Researcher: The target is a TFIIS-type domain-containing protein from Christensenellaceae: MANFFGKDGKQLTDEELEQAVGGLTFTEGSSFFKLMMQKKCSHCGSIEFTVDAVSQNKDTVYVRCKKCGTVYDLENK

The starting antibody Fv, numbered sequentially along each chain, is: VH: EVQLVESGGGLMRPGGSLKLSCAASGFTFSDYGMSWVRQTPEKRLEWVAYIFLDGSYTYYADTEKGRFTISRDNAKNTLYLQLSSLKIEDTAMYYCVRLNEYTYHADYWGQGTSVTVSS VL: DIKMTQSPSSMYASLGERVTFTCKASQDVFIYVSWFQQRPGKSPKTLIYRTSTLADGVPSRFSGSGSGQDYSLTISSLEYEDMGVYFCLQDRYYPPTFGGGTKLELK

Modeller: All structures and binding changes here are computed predictions, with no measurement to confirm them.

Researcher: What happens in the first trial, light-chain p.Phe30Asn in CDR-L1?

Modeller: It gives a poorer predicted binder than the start. Phe30 rests against target Ala53 and Tyr62, whereas asparagine reaches only Tyr62. This strand surface probably prefers a larger, nonpolar partner. The starting design remains the current lead.

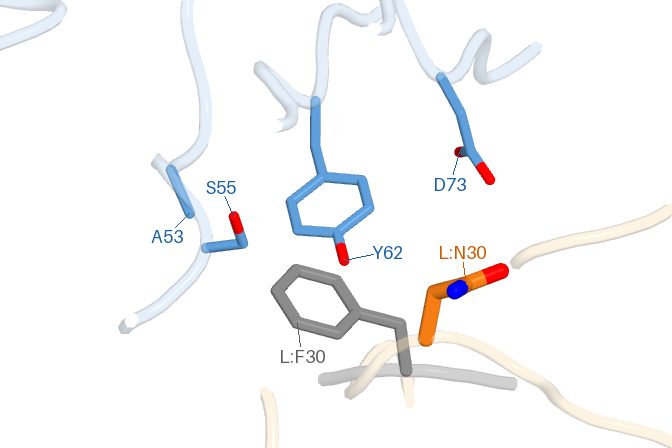
Light-chain p.Phe30Asn near target Ala53 and Tyr62, with the old side chain gray, the new one orange and target residues blue. These views use one predicted model apiece and draw its polar contacts as dashes; the text counts only contacts that most of the models share.

Researcher: And heavy-chain p.Phe52Asp, in CDR-H2?

Modeller: That is computed to be unfavorable. Phe52 lies against target Lys67. An aspartate might seem a natural partner for lysine, but the variant cannot be placed reliably, so nothing supports such a salt bridge.

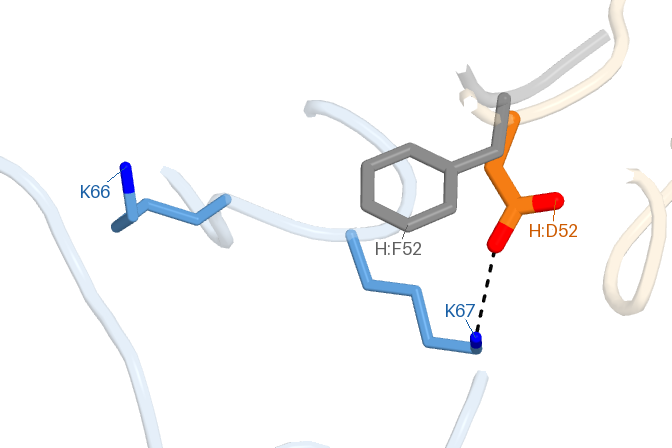
Heavy-chain p.Phe52Asp beside target Lys66 and Lys67.

Researcher: What about light-chain p.Tyr32Glu, in CDR-L1?

Modeller: The result is a far poorer predicted binder. Tyr32 hydrogen-bonds to target Asp52 and nestles among Asp52, Arg64 and Val71. The variant's geometry is uncertain, but glutamate plausibly sacrifices the ring's broad contact while bringing negative charge close to Asp52.

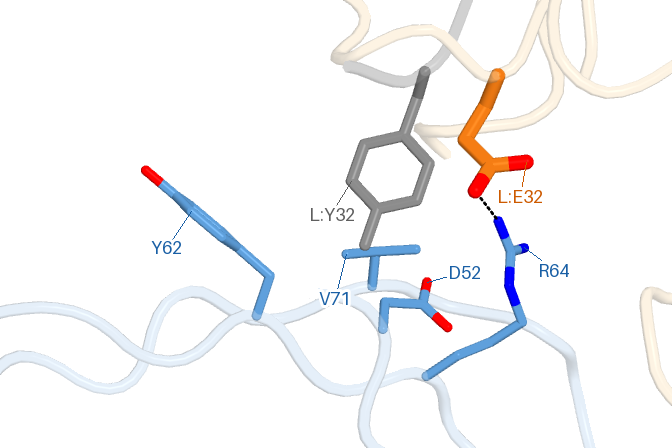
Light-chain p.Tyr32Glu among target Asp52, Tyr62, Arg64 and Val71.

Researcher: How do heavy-chain p.Tyr57Val and p.Tyr102Trp fare together?

Modeller: They are computed to be strongly unfavorable. Tyr57, in CDR-H2, hydrogen-bonds to target His43 and covers loop residues Cys44, Lys67 and Cys68. Tyr102, in CDR-H3, meets target Asp8 and Gly9. Valine may be too short or tryptophan too bulky, but no dependable structure emerges and their effects cannot be separated.

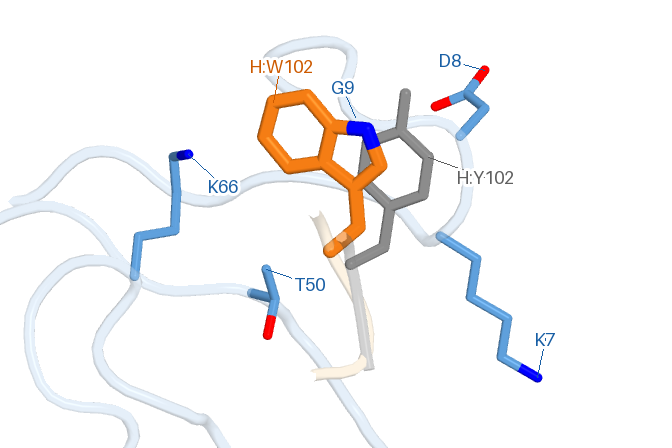
Heavy-chain p.Tyr102Trp with target Lys7, Asp8, Gly9, Thr50 and Lys66.

Researcher: What does heavy-chain p.Tyr104Val do in CDR-H3?

Modeller: It makes a much poorer predicted binder. Tyr104 fits against target Arg64, Lys66 and Gly69 and hydrogen-bonds to the Lys66 backbone. The new arrangement is unresolved, though valine's short reach and lack of a polar side-chain group are likely causes.

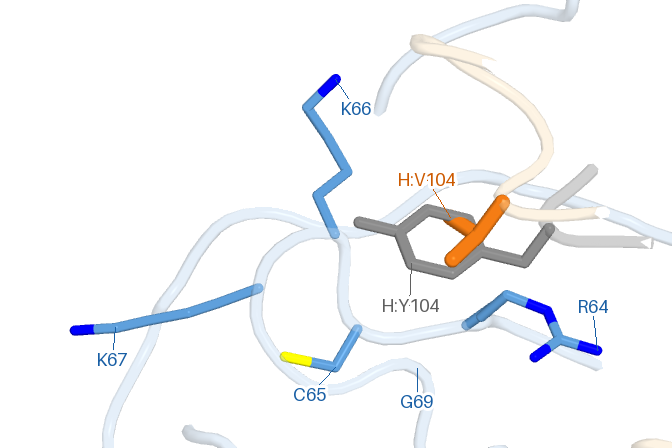
Heavy-chain p.Tyr104Val facing target Arg64, Lys66 and Gly69.

Researcher: Suppose heavy-chain p.Tyr57Lys comes with heavy-chain p.Tyr59Ile.

Modeller: That pair is computed to be highly unfavorable. Both CDR-H2 tyrosines contact target His43, with Tyr57 extending across Cys44, Lys67 and Cys68. Removing the rings may uncover these loops, although the variant has no trustworthy placement and neither substitution is isolated.

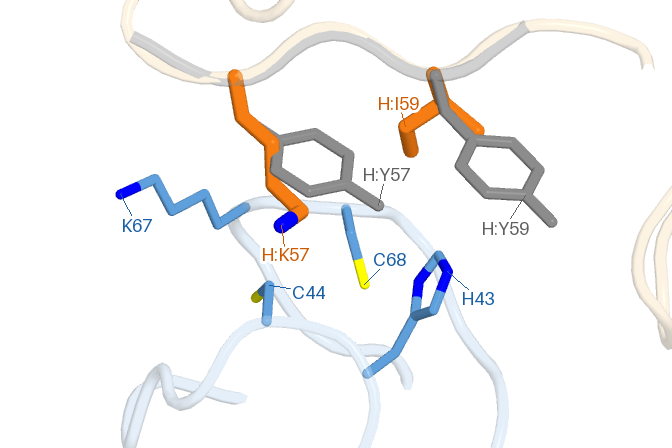
Heavy-chain p.Tyr57Lys and p.Tyr59Ile overlaid on the earlier design's pose, with target His43, Cys44, Lys67 and Cys68.

Researcher: What about heavy-chain p.Tyr59Ser and p.Tyr104Asn with light-chain p.Tyr32Leu?

Modeller: This variant is a far poorer predicted binder. The original rings touch target His43, the stretch around Lys66, and the patch around Asp52, respectively. Smaller side chains probably leave these surfaces poorly covered, but the complex is too uncertain to apportion the loss.

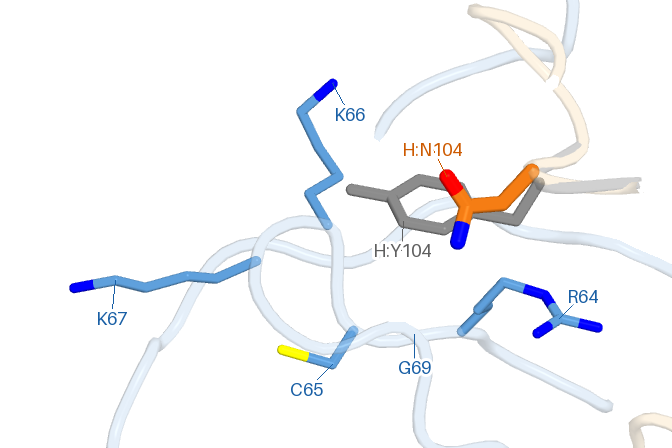
Heavy-chain p.Tyr104Asn laid onto the earlier design's pose, near target Arg64, Lys66 and Gly69.

Researcher: And heavy-chain p.Tyr50Leu, in CDR-H2?

Modeller: It is computed to be very unfavorable. Tyr50 hydrogen-bonds to the backbone of target Lys67 and leans on Cys68. Where leucine would sit is unclear, but its side chain cannot supply that bond, which suggests that hydrophobic bulk is insufficient here. The current lead is still the starting design.

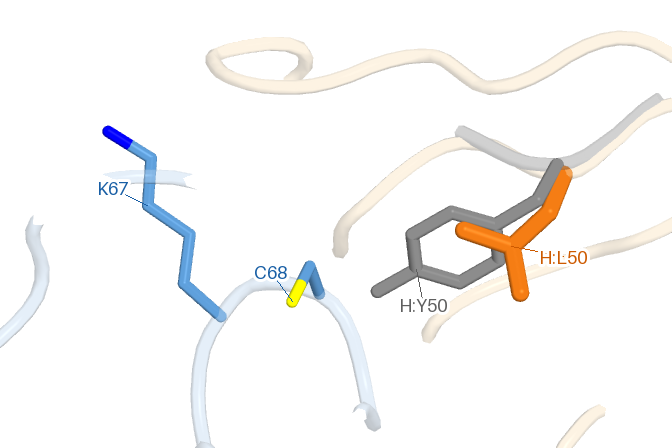
Heavy-chain p.Tyr50Leu superposed on the earlier design's pose, beside target Lys67 and Cys68.

Researcher: How does heavy-chain p.Tyr104His do alongside light-chain p.Tyr94Lys?

Modeller: Together they give a better predicted binder, which becomes the current lead. His104 keeps the hydrogen bond to the target Lys66 backbone and the contacts with Arg64 and Gly69, though it loses the close fit against Lys66. In CDR-L3, Lys94 preserves tyrosine's bond to the target Cys68 backbone and trades contact with His43 for contact and a hydrogen bond with Thr70. Retaining the backbone bonds while adding a polar partner may explain the gain, which belongs to the pair.

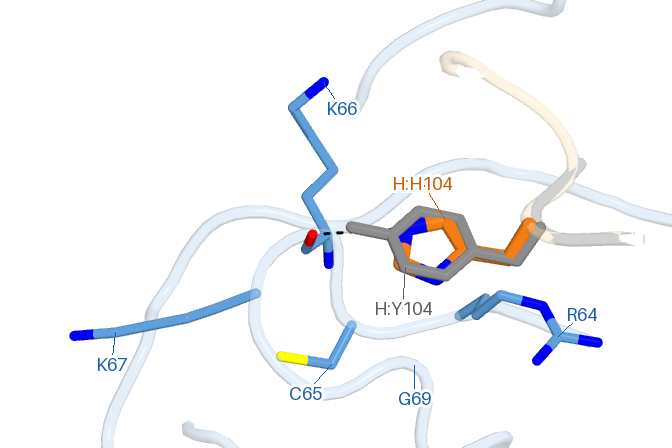
Heavy-chain p.Tyr104His facing target Arg64, Lys66 and Gly69.

Researcher: On that background, what does light-chain p.Arg50His do in CDR-L2?

Modeller: It is computed to be favorable and is carried forward. Arg50 forms a salt bridge with target Asp52 but sits near the like charge of target Arg64. Histidine still touches Asp52, and now meets and hydrogen-bonds to target Lys7. Elsewhere, heavy-chain Tyr102 leaves target Asp8, reaches Lys66 and bonds through its own backbone to Thr50, while heavy-chain Thr103 gains contact with Lys7. A mostly neutral ring probably eases repulsion, and with the new contacts that may outweigh the lost salt bridge.

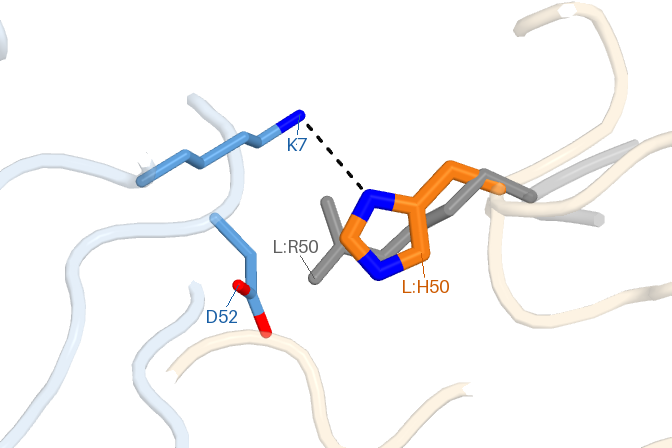
Light-chain p.Arg50His with target Lys7 and Asp52.

Researcher: What comes of heavy-chain p.Phe52Leu and p.Tyr57Asn plus light-chain p.Tyr32Ile?

Modeller: They yield a much poorer predicted binder. In the current lead, the heavy-chain rings both touch target Lys67, with Tyr57 also covering Cys44 and Cys68. Light-chain Tyr32 bonds to target Asp52 and spans Tyr62, Arg64 and Val71. Lost aromatic coverage is a plausible cause, but there is no reliable model of the replacements.

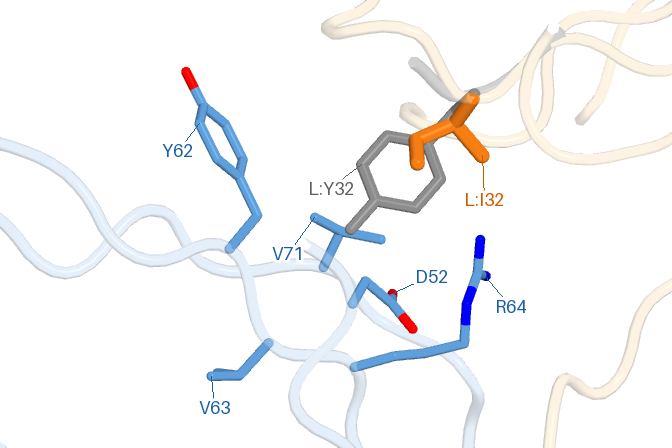
Light-chain p.Tyr32Ile overlaid on the earlier design's pose, among target Asp52, Tyr62, Arg64 and Val71.

Researcher: And light-chain p.Tyr32Lys by itself?

Modeller: That is computed to be strongly unfavorable. Lysine could in principle pair with target Asp52, tyrosine's hydrogen-bond partner, but it would also approach Arg64, and no clear binding mode appears. Since either charge fares badly here, this mixed-charge patch seems to prefer a neutral ring that can hydrogen-bond.

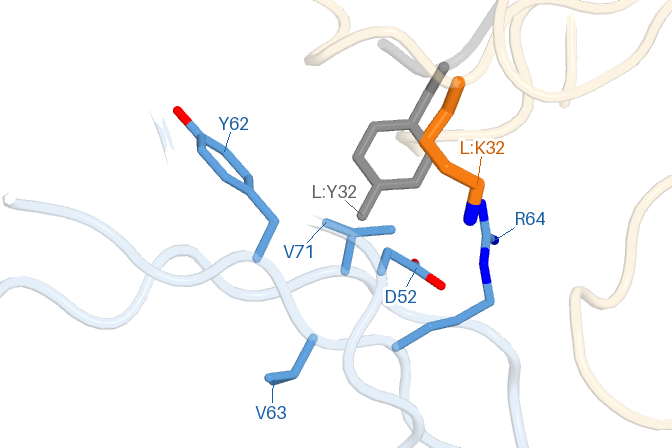
Light-chain p.Tyr32Lys laid onto the earlier design's pose, near target Asp52, Tyr62, Arg64 and Val71.

Researcher: What about heavy-chain p.Gly33His and p.Phe52Asn with light-chain p.Phe30Ile?

Modeller: The combination is computed to be favorable, and all three enter the current lead. In CDR-H1, Gly33 has no lasting target contact, whereas histidine hydrogen-bonds to the target Lys66 backbone. Asn52 retains contact with target Lys67, and Ile30 stays against target Tyr62, by now Phe30's only partner. Heavy-chain Glu101 also gains contact and a salt bridge with Lys66, while heavy-chain Ser56 loses a hydrogen bond to Lys67. Fuller engagement of Lys66 may drive the gain, but no single substitution can be credited.

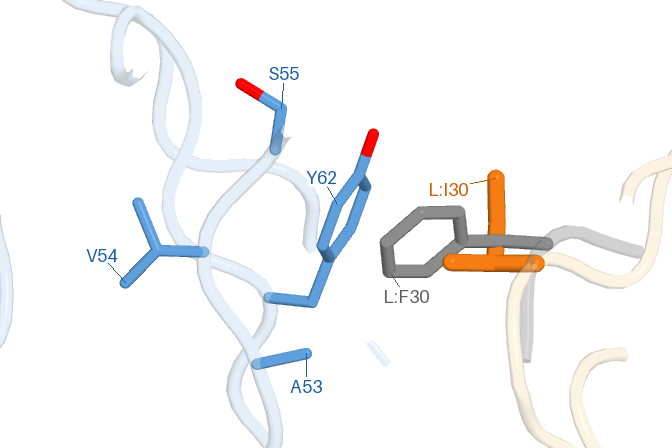
Light-chain p.Phe30Ile beside target Ala53, Val54, Ser55 and Tyr62.

Researcher: How does heavy-chain p.Tyr50Leu fare with light-chain p.Ile31Asn?

Modeller: A far poorer predicted binder results. Tyr50 still holds the target Lys67 backbone and touches Cys68, while Ile31, in CDR-L1, lies over target Asp52 and Ala53. The new contacts cannot be assigned. Leucine's earlier showing suggests it could account for the loss, leaving asparagine's effect unknown.

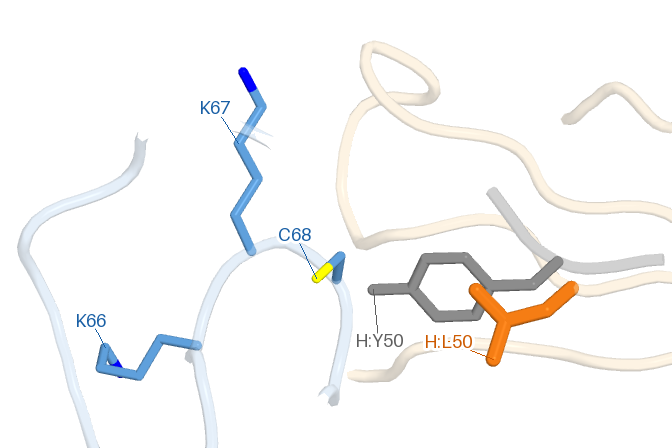
Heavy-chain p.Tyr50Leu with target Lys66, Lys67 and Cys68.

Researcher: And heavy-chain p.Ser56Met with heavy-chain p.Tyr102Phe?

Modeller: They are computed to be unfavorable. Ser56, in CDR-H2, only grazes target Lys67, and methionine finds no consistent partner. Phe102 reproduces tyrosine's contacts with target Phe5, Gly9 and Lys66, along with its backbone's bond to Thr50. These small differences do not explain the result.

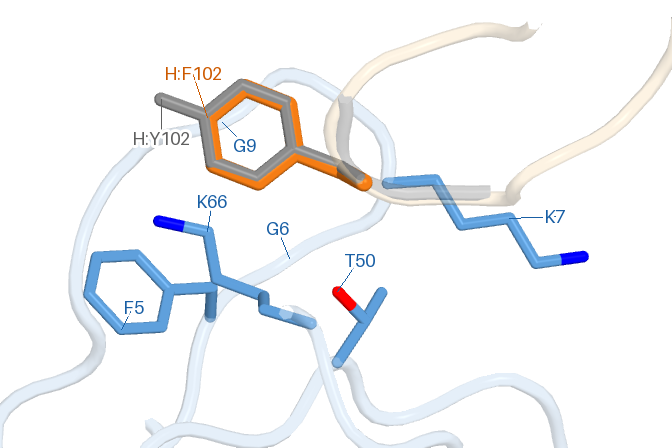
Heavy-chain p.Tyr102Phe among target Phe5, Gly9, Thr50 and Lys66.

Researcher: What happens with heavy-chain p.His33Phe, p.Asn52Phe and p.His104Phe?

Modeller: That design is a much poorer predicted binder. Both histidines' hydrogen bonds to the target Lys66 backbone disappear. Phe33 merely brushes Lys66, and Phe104 keeps target Arg64 but loses Gly69. Heavy-chain Tyr50 also lets go of target Lys67 and Cys68, and heavy-chain Glu101 loses its close fit against Lys66. Phe52 does spread across target Lys66, Lys67 and Cys68, and heavy-chain Tyr102 reaches target Lys7, but the added contact apparently cannot replace the backbone bonds.

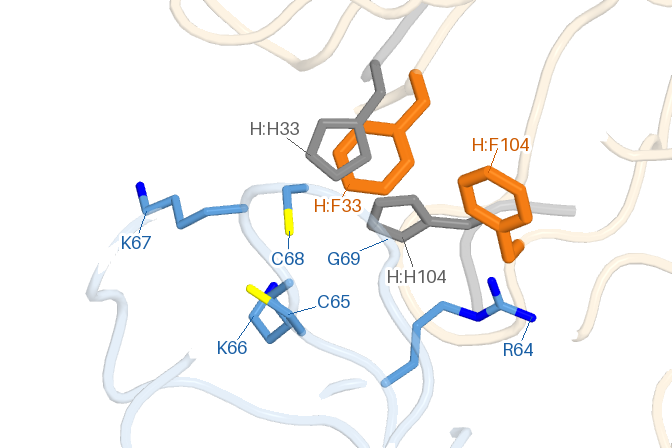
Heavy-chain p.His104Phe and p.His33Phe along the target stretch from Arg64 to Gly69.

Researcher: Which design is best overall?

Modeller: It carries heavy-chain p.Gly33His, p.Phe52Asn and p.Tyr104His with light-chain p.Phe30Ile, p.Arg50His and p.Tyr94Lys. It is a far better predicted binder than the start, with a confidently modelled interface: VH: EVQLVESGGGLMRPGGSLKLSCAASGFTFSDYHMSWVRQTPEKRLEWVAYINLDGSYTYYADTEKGRFTISRDNAKNTLYLQLSSLKIEDTAMYYCVRLNEYTHHADYWGQGTSVTVSS VL: DIKMTQSPSSMYASLGERVTFTCKASQDVIIYVSWFQQRPGKSPKTLIYHTSTLADGVPSRFSGSGSGQDYSLTISSLEYEDMGVYFCLQDRYKPPTFGGGTKLELK

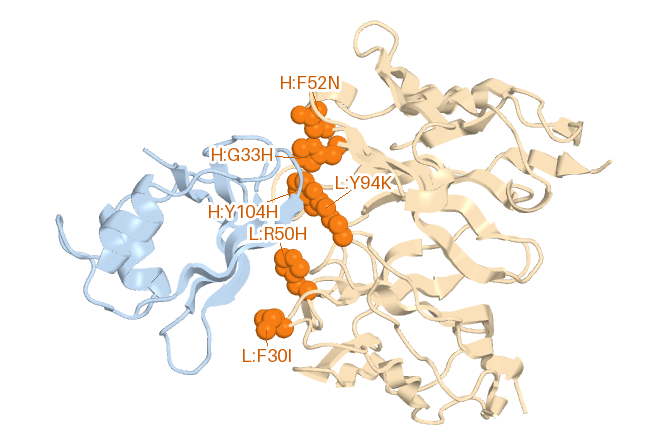
The whole final complex, with the target pale blue, the binder pale orange and side chains that differ from the start as orange spheres.

Researcher: What does this target want from a binder?

Modeller: The predictions favor side chains that hydrogen-bond to the backbone of the target's Lys66 to Cys68 loop: heavy-chain His33, Tyr50 and His104, and light-chain Lys94. Around them, heavy-chain Tyr57 covers target Cys44, Lys67 and Cys68, heavy-chain Glu101 pairs with Lys66, and heavy-chain Tyr102 reaches target Phe5 and Gly9.

On the target's strands, they favor light-chain Tyr32 across Asp52, Arg64 and Val71, probably a nonpolar residue at light-chain position 30, and histidine over arginine at light-chain position 50. Light-chain Asp91 and Arg92 form modelled salt bridges with target Arg64 and Asp73, though no trial varies them.

The predictions argue against either charge at light-chain position 32, aspartate at heavy-chain position 52, and side chains unable to hydrogen-bond at heavy-chain positions 50 and 104. Preferences drawn only from combined substitutions remain less certain.